# Tuning a nanobody against a glutathione S-transferase domain

The target was the N-terminal domain of a glutathione S-transferase from Gammaproteobacteria.

Target sequence: MADLNALSLYHKEHCPFCHKVRAVMTELKLDIPLVDMNANAEEWQRLQSEGGKGMVPCLRIDQGGETQWMYESDDIIEYLRDNFA

Starting nanobody: QVQLVESGGGLVQAGGSLRLSCAASGSTSRIELMGWYRQAPGKQRDFLAVIARGGSTYYADSVKGRFTISRDNAKNTAYLQMNSLKVEDTAVYYCAAGYGRYYDLDYWGQGTQVTVSS

The two are predicted to dock like this:
């Protein structure tokens, strides 16, 4: 079961595909925390090491004591629409 | 290693049209994305449109239907056709370019002023 409180979006402000995901969040009225890679060096390192890629956008999903890292803006959008539309 | 030069800005009446160009020079073979942003005085820089080398586009909702991005890969040039201009479109327009669809746009032009008068 998808839980909005389990989500955060790793992003950069001017990344076009990050903008694409944030636009869907606005459309669906989802208040998902944004983790800005330019402002958070520790979280940038975490994305690279734990997520496996230093790429944004990436949706972090924390559930059941485990973290899933979902890359690709279109996959993230599909997930958000399937679970919170 | 990439330089971007915008052109085509100026003064235009509301309801009018304007076409911006952005020429890239330098190490252009690695450029995947070209895009347009704008910044009005006292506001944050806003995303408008992006186009991939293969022609795929994405637009901000605020300009969809009025603005069209295109590119000529042989000339390493992107264009922004702006129709039905409104006073609120007044801003400095910036071209940007980057190497991958998953990365931020790394290269920015100097900007060109667009002023829409009523």
């Amino acid at each position: 079961m998808a839980d909005l409180n389990a989500l955060s979006l790793y992003h950069k402000e001017h990344c076009p595909f990050c903008h694409k995901v944030r636009a869907v969040m606005t459309e669906l009225k989802l208040d998902i925390p944004l983790v800005d890679m330019n402002a958070n060096a520790e979280e940038w390192q975490r994305l690279q090491s734990e997520g496996g890629k230093g790429m944004v956008p990436c949706l972090r999903i924390d559930q059941g004591g485990e973290t899933q890292w979902m890359y690709e803006s279109d996959d993230i959008i599909e997930y958000l629409r399937d679970n919170f539309a | 290693q990439v330089q971007l030069v915008e052109s085509g800005g100026g003064l235009v009446q509301a309801g009018g049209s304007l076409r911006l160009s952005c020429a890239a020079s330098g190490s252009t073979s690695r450029i995947e994305l070209m895009g347009w942003y704008r910044q009005a005085p006292g506001k944050q820089r806003d995303f408008l449109a992006v186009i991939a080398r293969g022609g795929s586009t994405y637009y901000a909702d605020s300009v969809k239907g009025r603005f069209t991005i295109s590119r000529d890969n042989a000339k390493n040039t992107a264009y922004l056709q702006m129709n039905s201009l409104k006073v609120e479109d007044t801003a400095v327009y910036y071209c940007a370019a980057g190497y991958g669809r998953y990365y931020d746009l790394d290269y920015w032009g100097q900007g060109t002023q667009v002023t829409v008068s009523s």

The site comprised the target's loop from K12 to C15, a helix bearing P16, F17, H19 and K20, and nearby residues including N38, M55, V56 and E72. Numbering is sequential along each chain, rather than by an antibody scheme.

All structures and outcomes here were computed, not measured. Each step changed the template, meaning the best design so far, and was compared with it.

## Step 1: D104E

D104E, in the nanobody's CDR3, was predicted to be severely damaging. D104 had rested against target K12, and the variant had no reliable pose. Glutamate keeps the charge, so its extra length may have fitted poorly in this template.

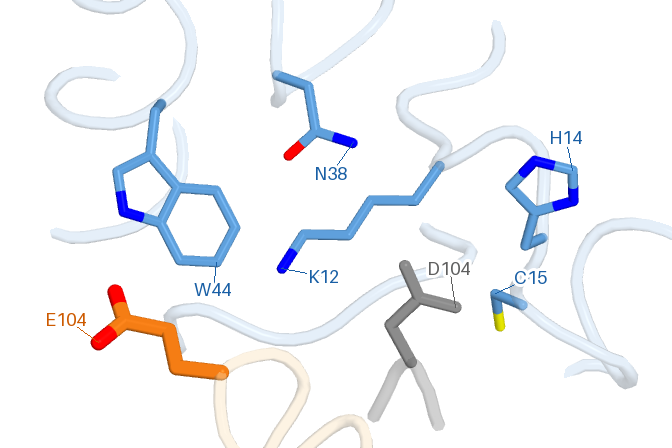
D104E laid onto the earlier pose near target K12, H14 and N38, with the old side chain gray, the new one orange and target residues blue. These views use one predicted model apiece and draw its polar contacts as dashes; the text follows the consensus of the predictions, so the two can differ.

## Step 2: L105F

L105F was expected to reduce affinity sharply. CDR3 residue L105 had packed against target P16. No dependable placement emerged with phenylalanine, perhaps because the loop could not accommodate a ring here.

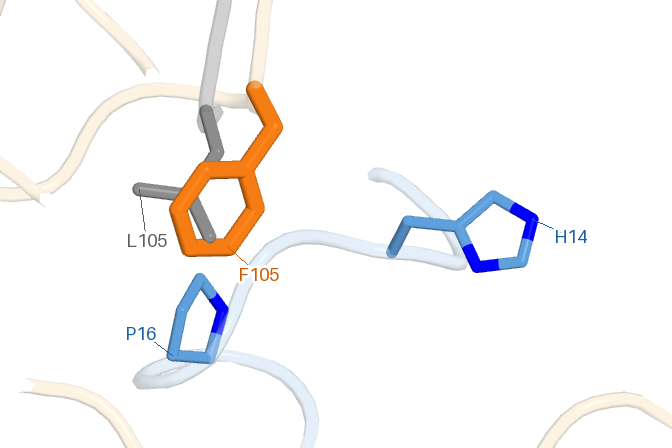
L105F with target H14 and P16.

## Step 3: Y58F and L105R

Y58F with L105R gave a far poorer predicted binder. In CDR2, Y58 had hydrogen-bonded to target H19 and lain against H19 and K20. The pair removed its hydroxyl and put a charge where leucine had met P16. Either could explain the uncertain pose.

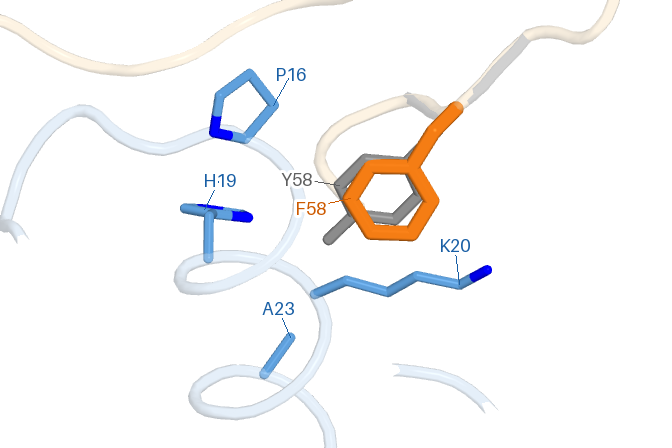
Y58F laid onto the earlier pose near target H19 and K20.

## Step 4: Y58H and L105S

Y58H plus L105S was also expected to hurt badly. Both side chains became smaller and more polar, plausibly covering less of target H19, K20 and P16. The complex could not be modelled convincingly.

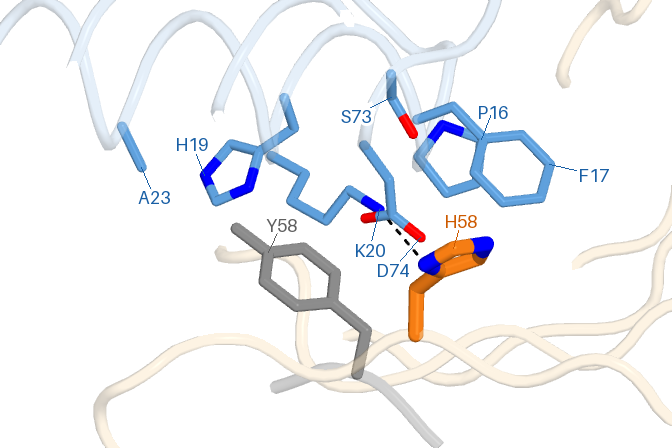
Y58H among target P16, F17, H19 and K20.

## Step 5: Y58A

Y58A alone was predicted to be very damaging. Alanine offers neither ring nor hydroxyl, and no credible pose remained, suggesting that the tyrosine's hold on target H19 and K20 mattered.

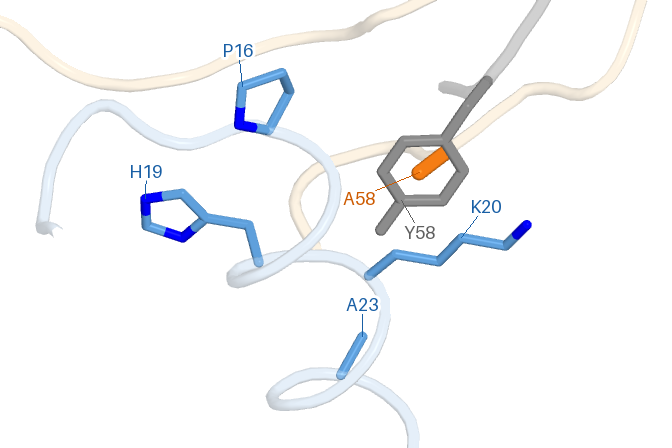
Y58A near target H19 and K20.

## Step 6: Y99E and D104E

Combining Y99E and D104E greatly reduced expected affinity. Y99, in CDR3, had made no lasting target contact. D104E alone had already unsettled the pose, so the same result here revealed little about position 99.

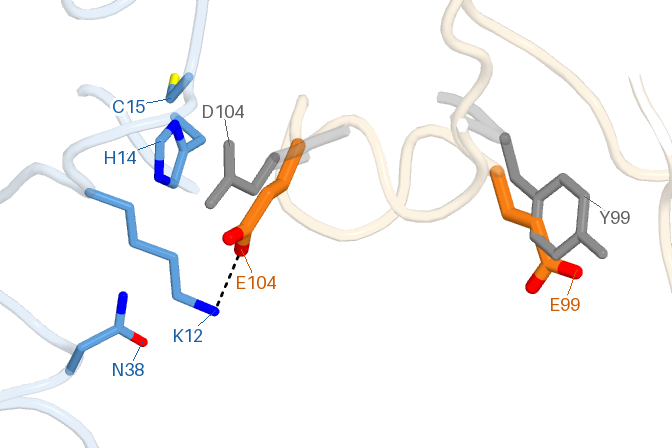
Y99E and D104E, with target K12, H14, C15 and N38.

## Step 7: L33Y

L33Y was predicted to be tolerated. This CDR1 position packed against target F17 before and after. A ring apparently served about as well as leucine, and the template was kept.

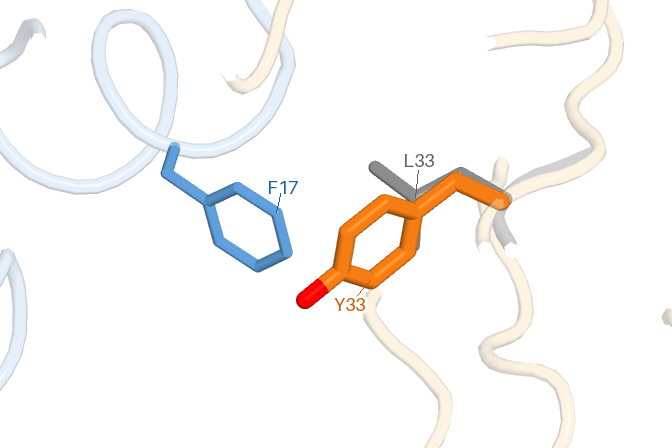
L33Y beside target F17.

## Step 8: D104L

D104L made a much poorer predicted binder. Leucine resembles aspartate in shape but offers no charge to target K12 and no side-chain hydrogen bonds, which may explain why the pose became unreliable.

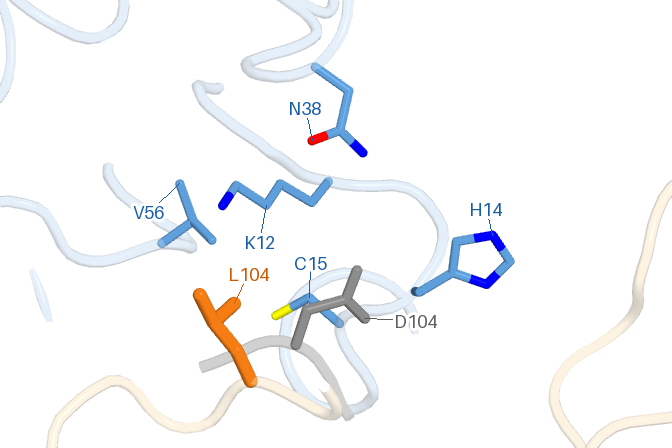
D104L near target K12, H14 and N38.

## Step 9: Y58H and D104E

Together, Y58H and D104E were expected to hurt severely. They altered the residues facing target H19 and K12, leaving no trustworthy pose. D104E alone had done as much, so histidine's share was unclear.

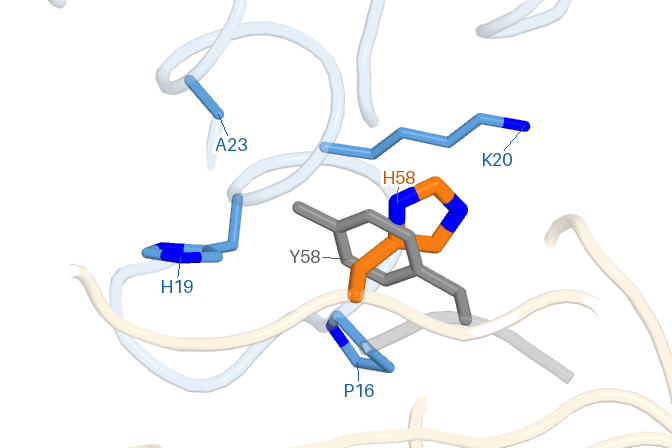
Y58H near target P16, H19 and K20.

## Step 10: L33I and V50F

Pairing L33I with V50F was predicted to be highly damaging. L33 had met target F17, and CDR2 residue V50 had met P16. The variant's placement was uncertain; crowding at P16 was plausible, but neither change was tried alone.

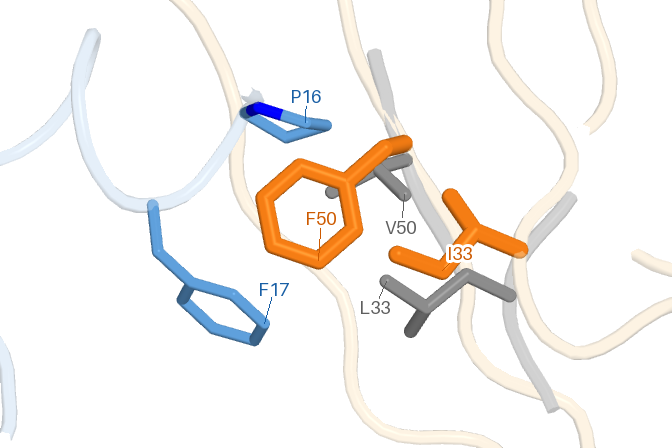
L33I and V50F, with target P16 and F17.

## Step 11: R101T and Y102F

R101T and Y102F, both in CDR3, left expected affinity about the same. R101 had grazed target F17 and E72, whereas threonine grazed M55. Y102 had packed against M55 and E72 and hydrogen-bonded to E72, whereas phenylalanine only brushed G54. Nanobody Y103 gained contact with F17, possibly compensating. The template stayed.

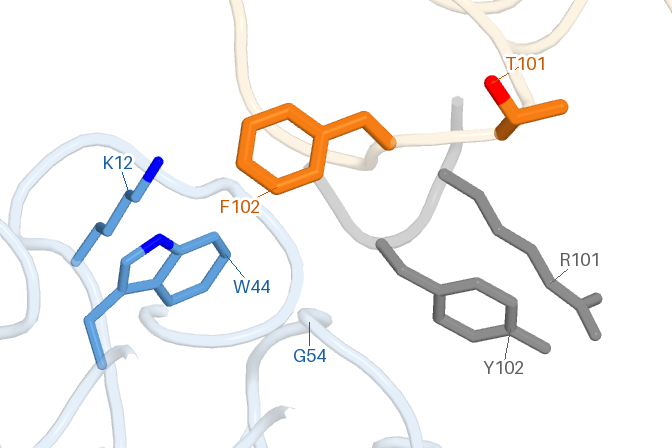
R101T and Y102F, with the old binder laid onto the new pose, near target K12, W44 and G54.

## Step 12: L33F

L33F was predicted to be tolerated, with no clear gain. Phenylalanine kept the contact with target F17, which nanobody Y103 also reached, while Y102 lost its packing and hydrogen bond with target E72. These shifts may have balanced out, and L33 was retained.

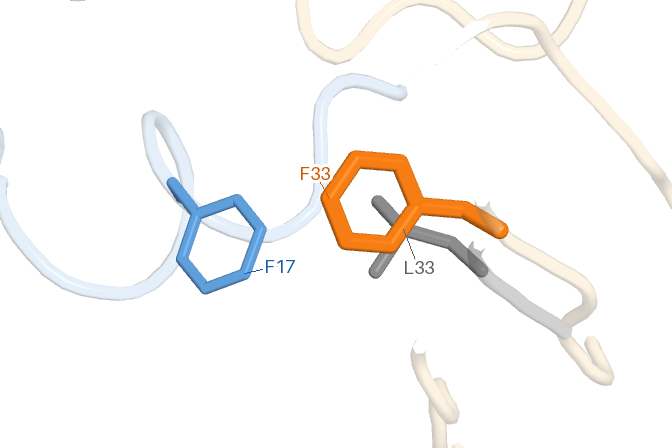
L33F beside target F17.

## Step 13: L33R

L33R was expected to reduce affinity. Arginine yielded no convincing pose, whereas leucine, tyrosine and phenylalanine had all packed against target F17. That surface seemed to prefer an uncharged, hydrophobic partner at position 33.

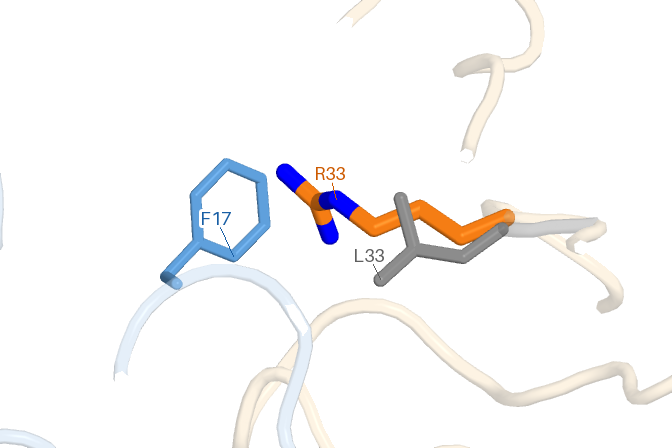
L33R near target F17.

## Step 14: R30S and G100D

R30S in CDR1 with G100D in CDR3 was predicted to be strongly advantageous. Neither position touched the target steadily, before or after. Elsewhere, nanobody Y102 gained a backbone-to-backbone hydrogen bond with target V56, and D104 gained hydrogen bonds to target N38 and the H14 backbone.

Replacing a flexible glycine may have settled CDR3, or the lower positive charge may have helped; the two changes were not separated. Both entered the template.

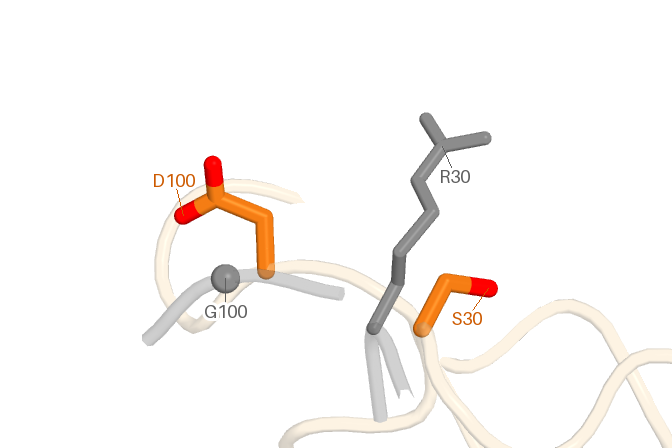
R30S and G100D, with no target residue close enough to draw.

## Step 15: V50Y and R101S

V50Y with R101S gave a far poorer predicted binder. In the new template, V50 had packed against target P16 and R101 against F17; the variant lacked a dependable pose. As in step 10, a ring may have crowded position 50, though losing arginine could also have contributed.

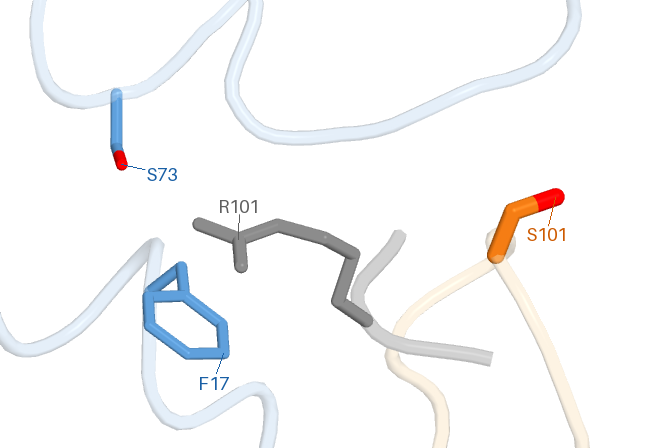
R101S laid onto the earlier pose near target F17 and S73.

## Step 16: A52L

A52L was expected to enhance affinity. Alanine at this CDR2 position had made no steady contact, but leucine reached target F17, and nanobody L33 gained packing against P16. The longer nonpolar side chain probably covered more of this hydrophobic patch. A52L joined the template.

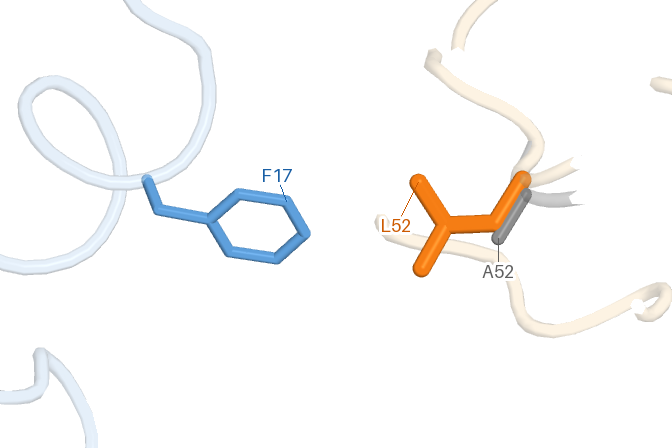
A52L beside target F17.

## Step 17: D104E and L105F

D104E with L105F produced a better predicted binder. Like D104, E104 packed against target K12 and H14 and hydrogen-bonded to N38 and the H14 backbone. It traded a hydrogen bond to the C15 backbone for packing against C15. F105 kept leucine's contact with P16 and its backbone hydrogen bond with H14, while framework Y37 lost its bond to the H14 backbone.

These contacts did not clearly explain the gain. Each change alone had been predicted to be very damaging in the starting nanobody, so the newer template, the pairing or both may have made the difference. Both were kept.

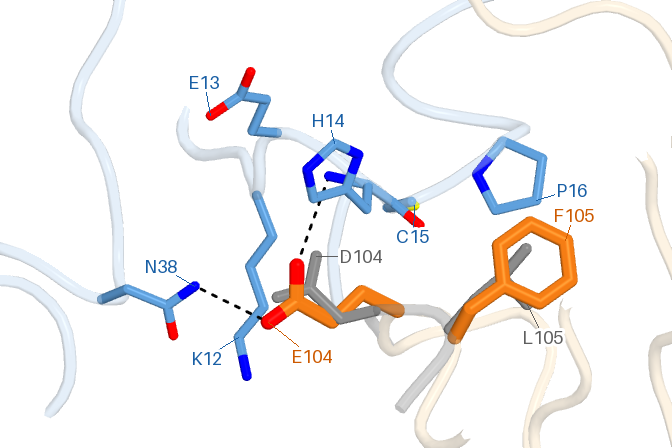
D104E and L105F along target K12 to P16, with N38.

## The resulting design

The best design carried R30S, A52L, G100D, D104E and L105F. It was a far better predicted binder than the start, with a confidently modelled interface.

Final sequence: QVQLVESGGGLVQAGGSLRLSCAASGSTSSIELMGWYRQAPGKQRDFLAVILRGGSTYYADSVKGRFTISRDNAKNTAYLQMNSLKVEDTAVYYCAAGYDRYYEFDYWGQGTQVTVSS

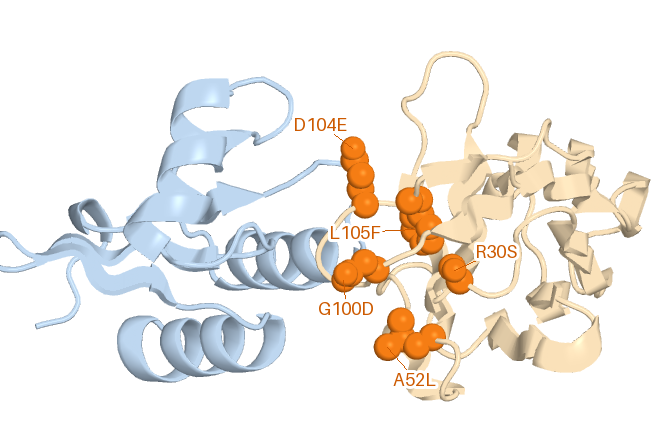
The final complex, with the target pale blue, the nanobody pale orange and changed side chains as orange spheres.

## What this target wants from a binder

The predictions favored hydrophobic cover for target P16 and F17. Nanobody L33, F47, V50 and F105 gathered around P16, while L52 and R101 lay against F17. Leucine suited position 52, and position 33 accepted leucine or an aromatic ring. Tyrosine was favored at 58, where it packed against the helix and hydrogen-bonded to target H19 and the K20 backbone.

The target's K12 to C15 loop and N38 favored an acidic hydrogen-bond acceptor at nanobody position 104. Y102 engaged target M55, V56 and E72, although its bond to E72 appeared dispensable in the starting template. S30 and D100 were favored as a pair, despite making no steady contact.

The predictions argued against alanine at 58, arginine at 33, leucine at 104 and, less certainly, rings at 50. E104 and F105 were favored together in the template carrying S30, L52 and D100, but neither was favored alone in the starting nanobody.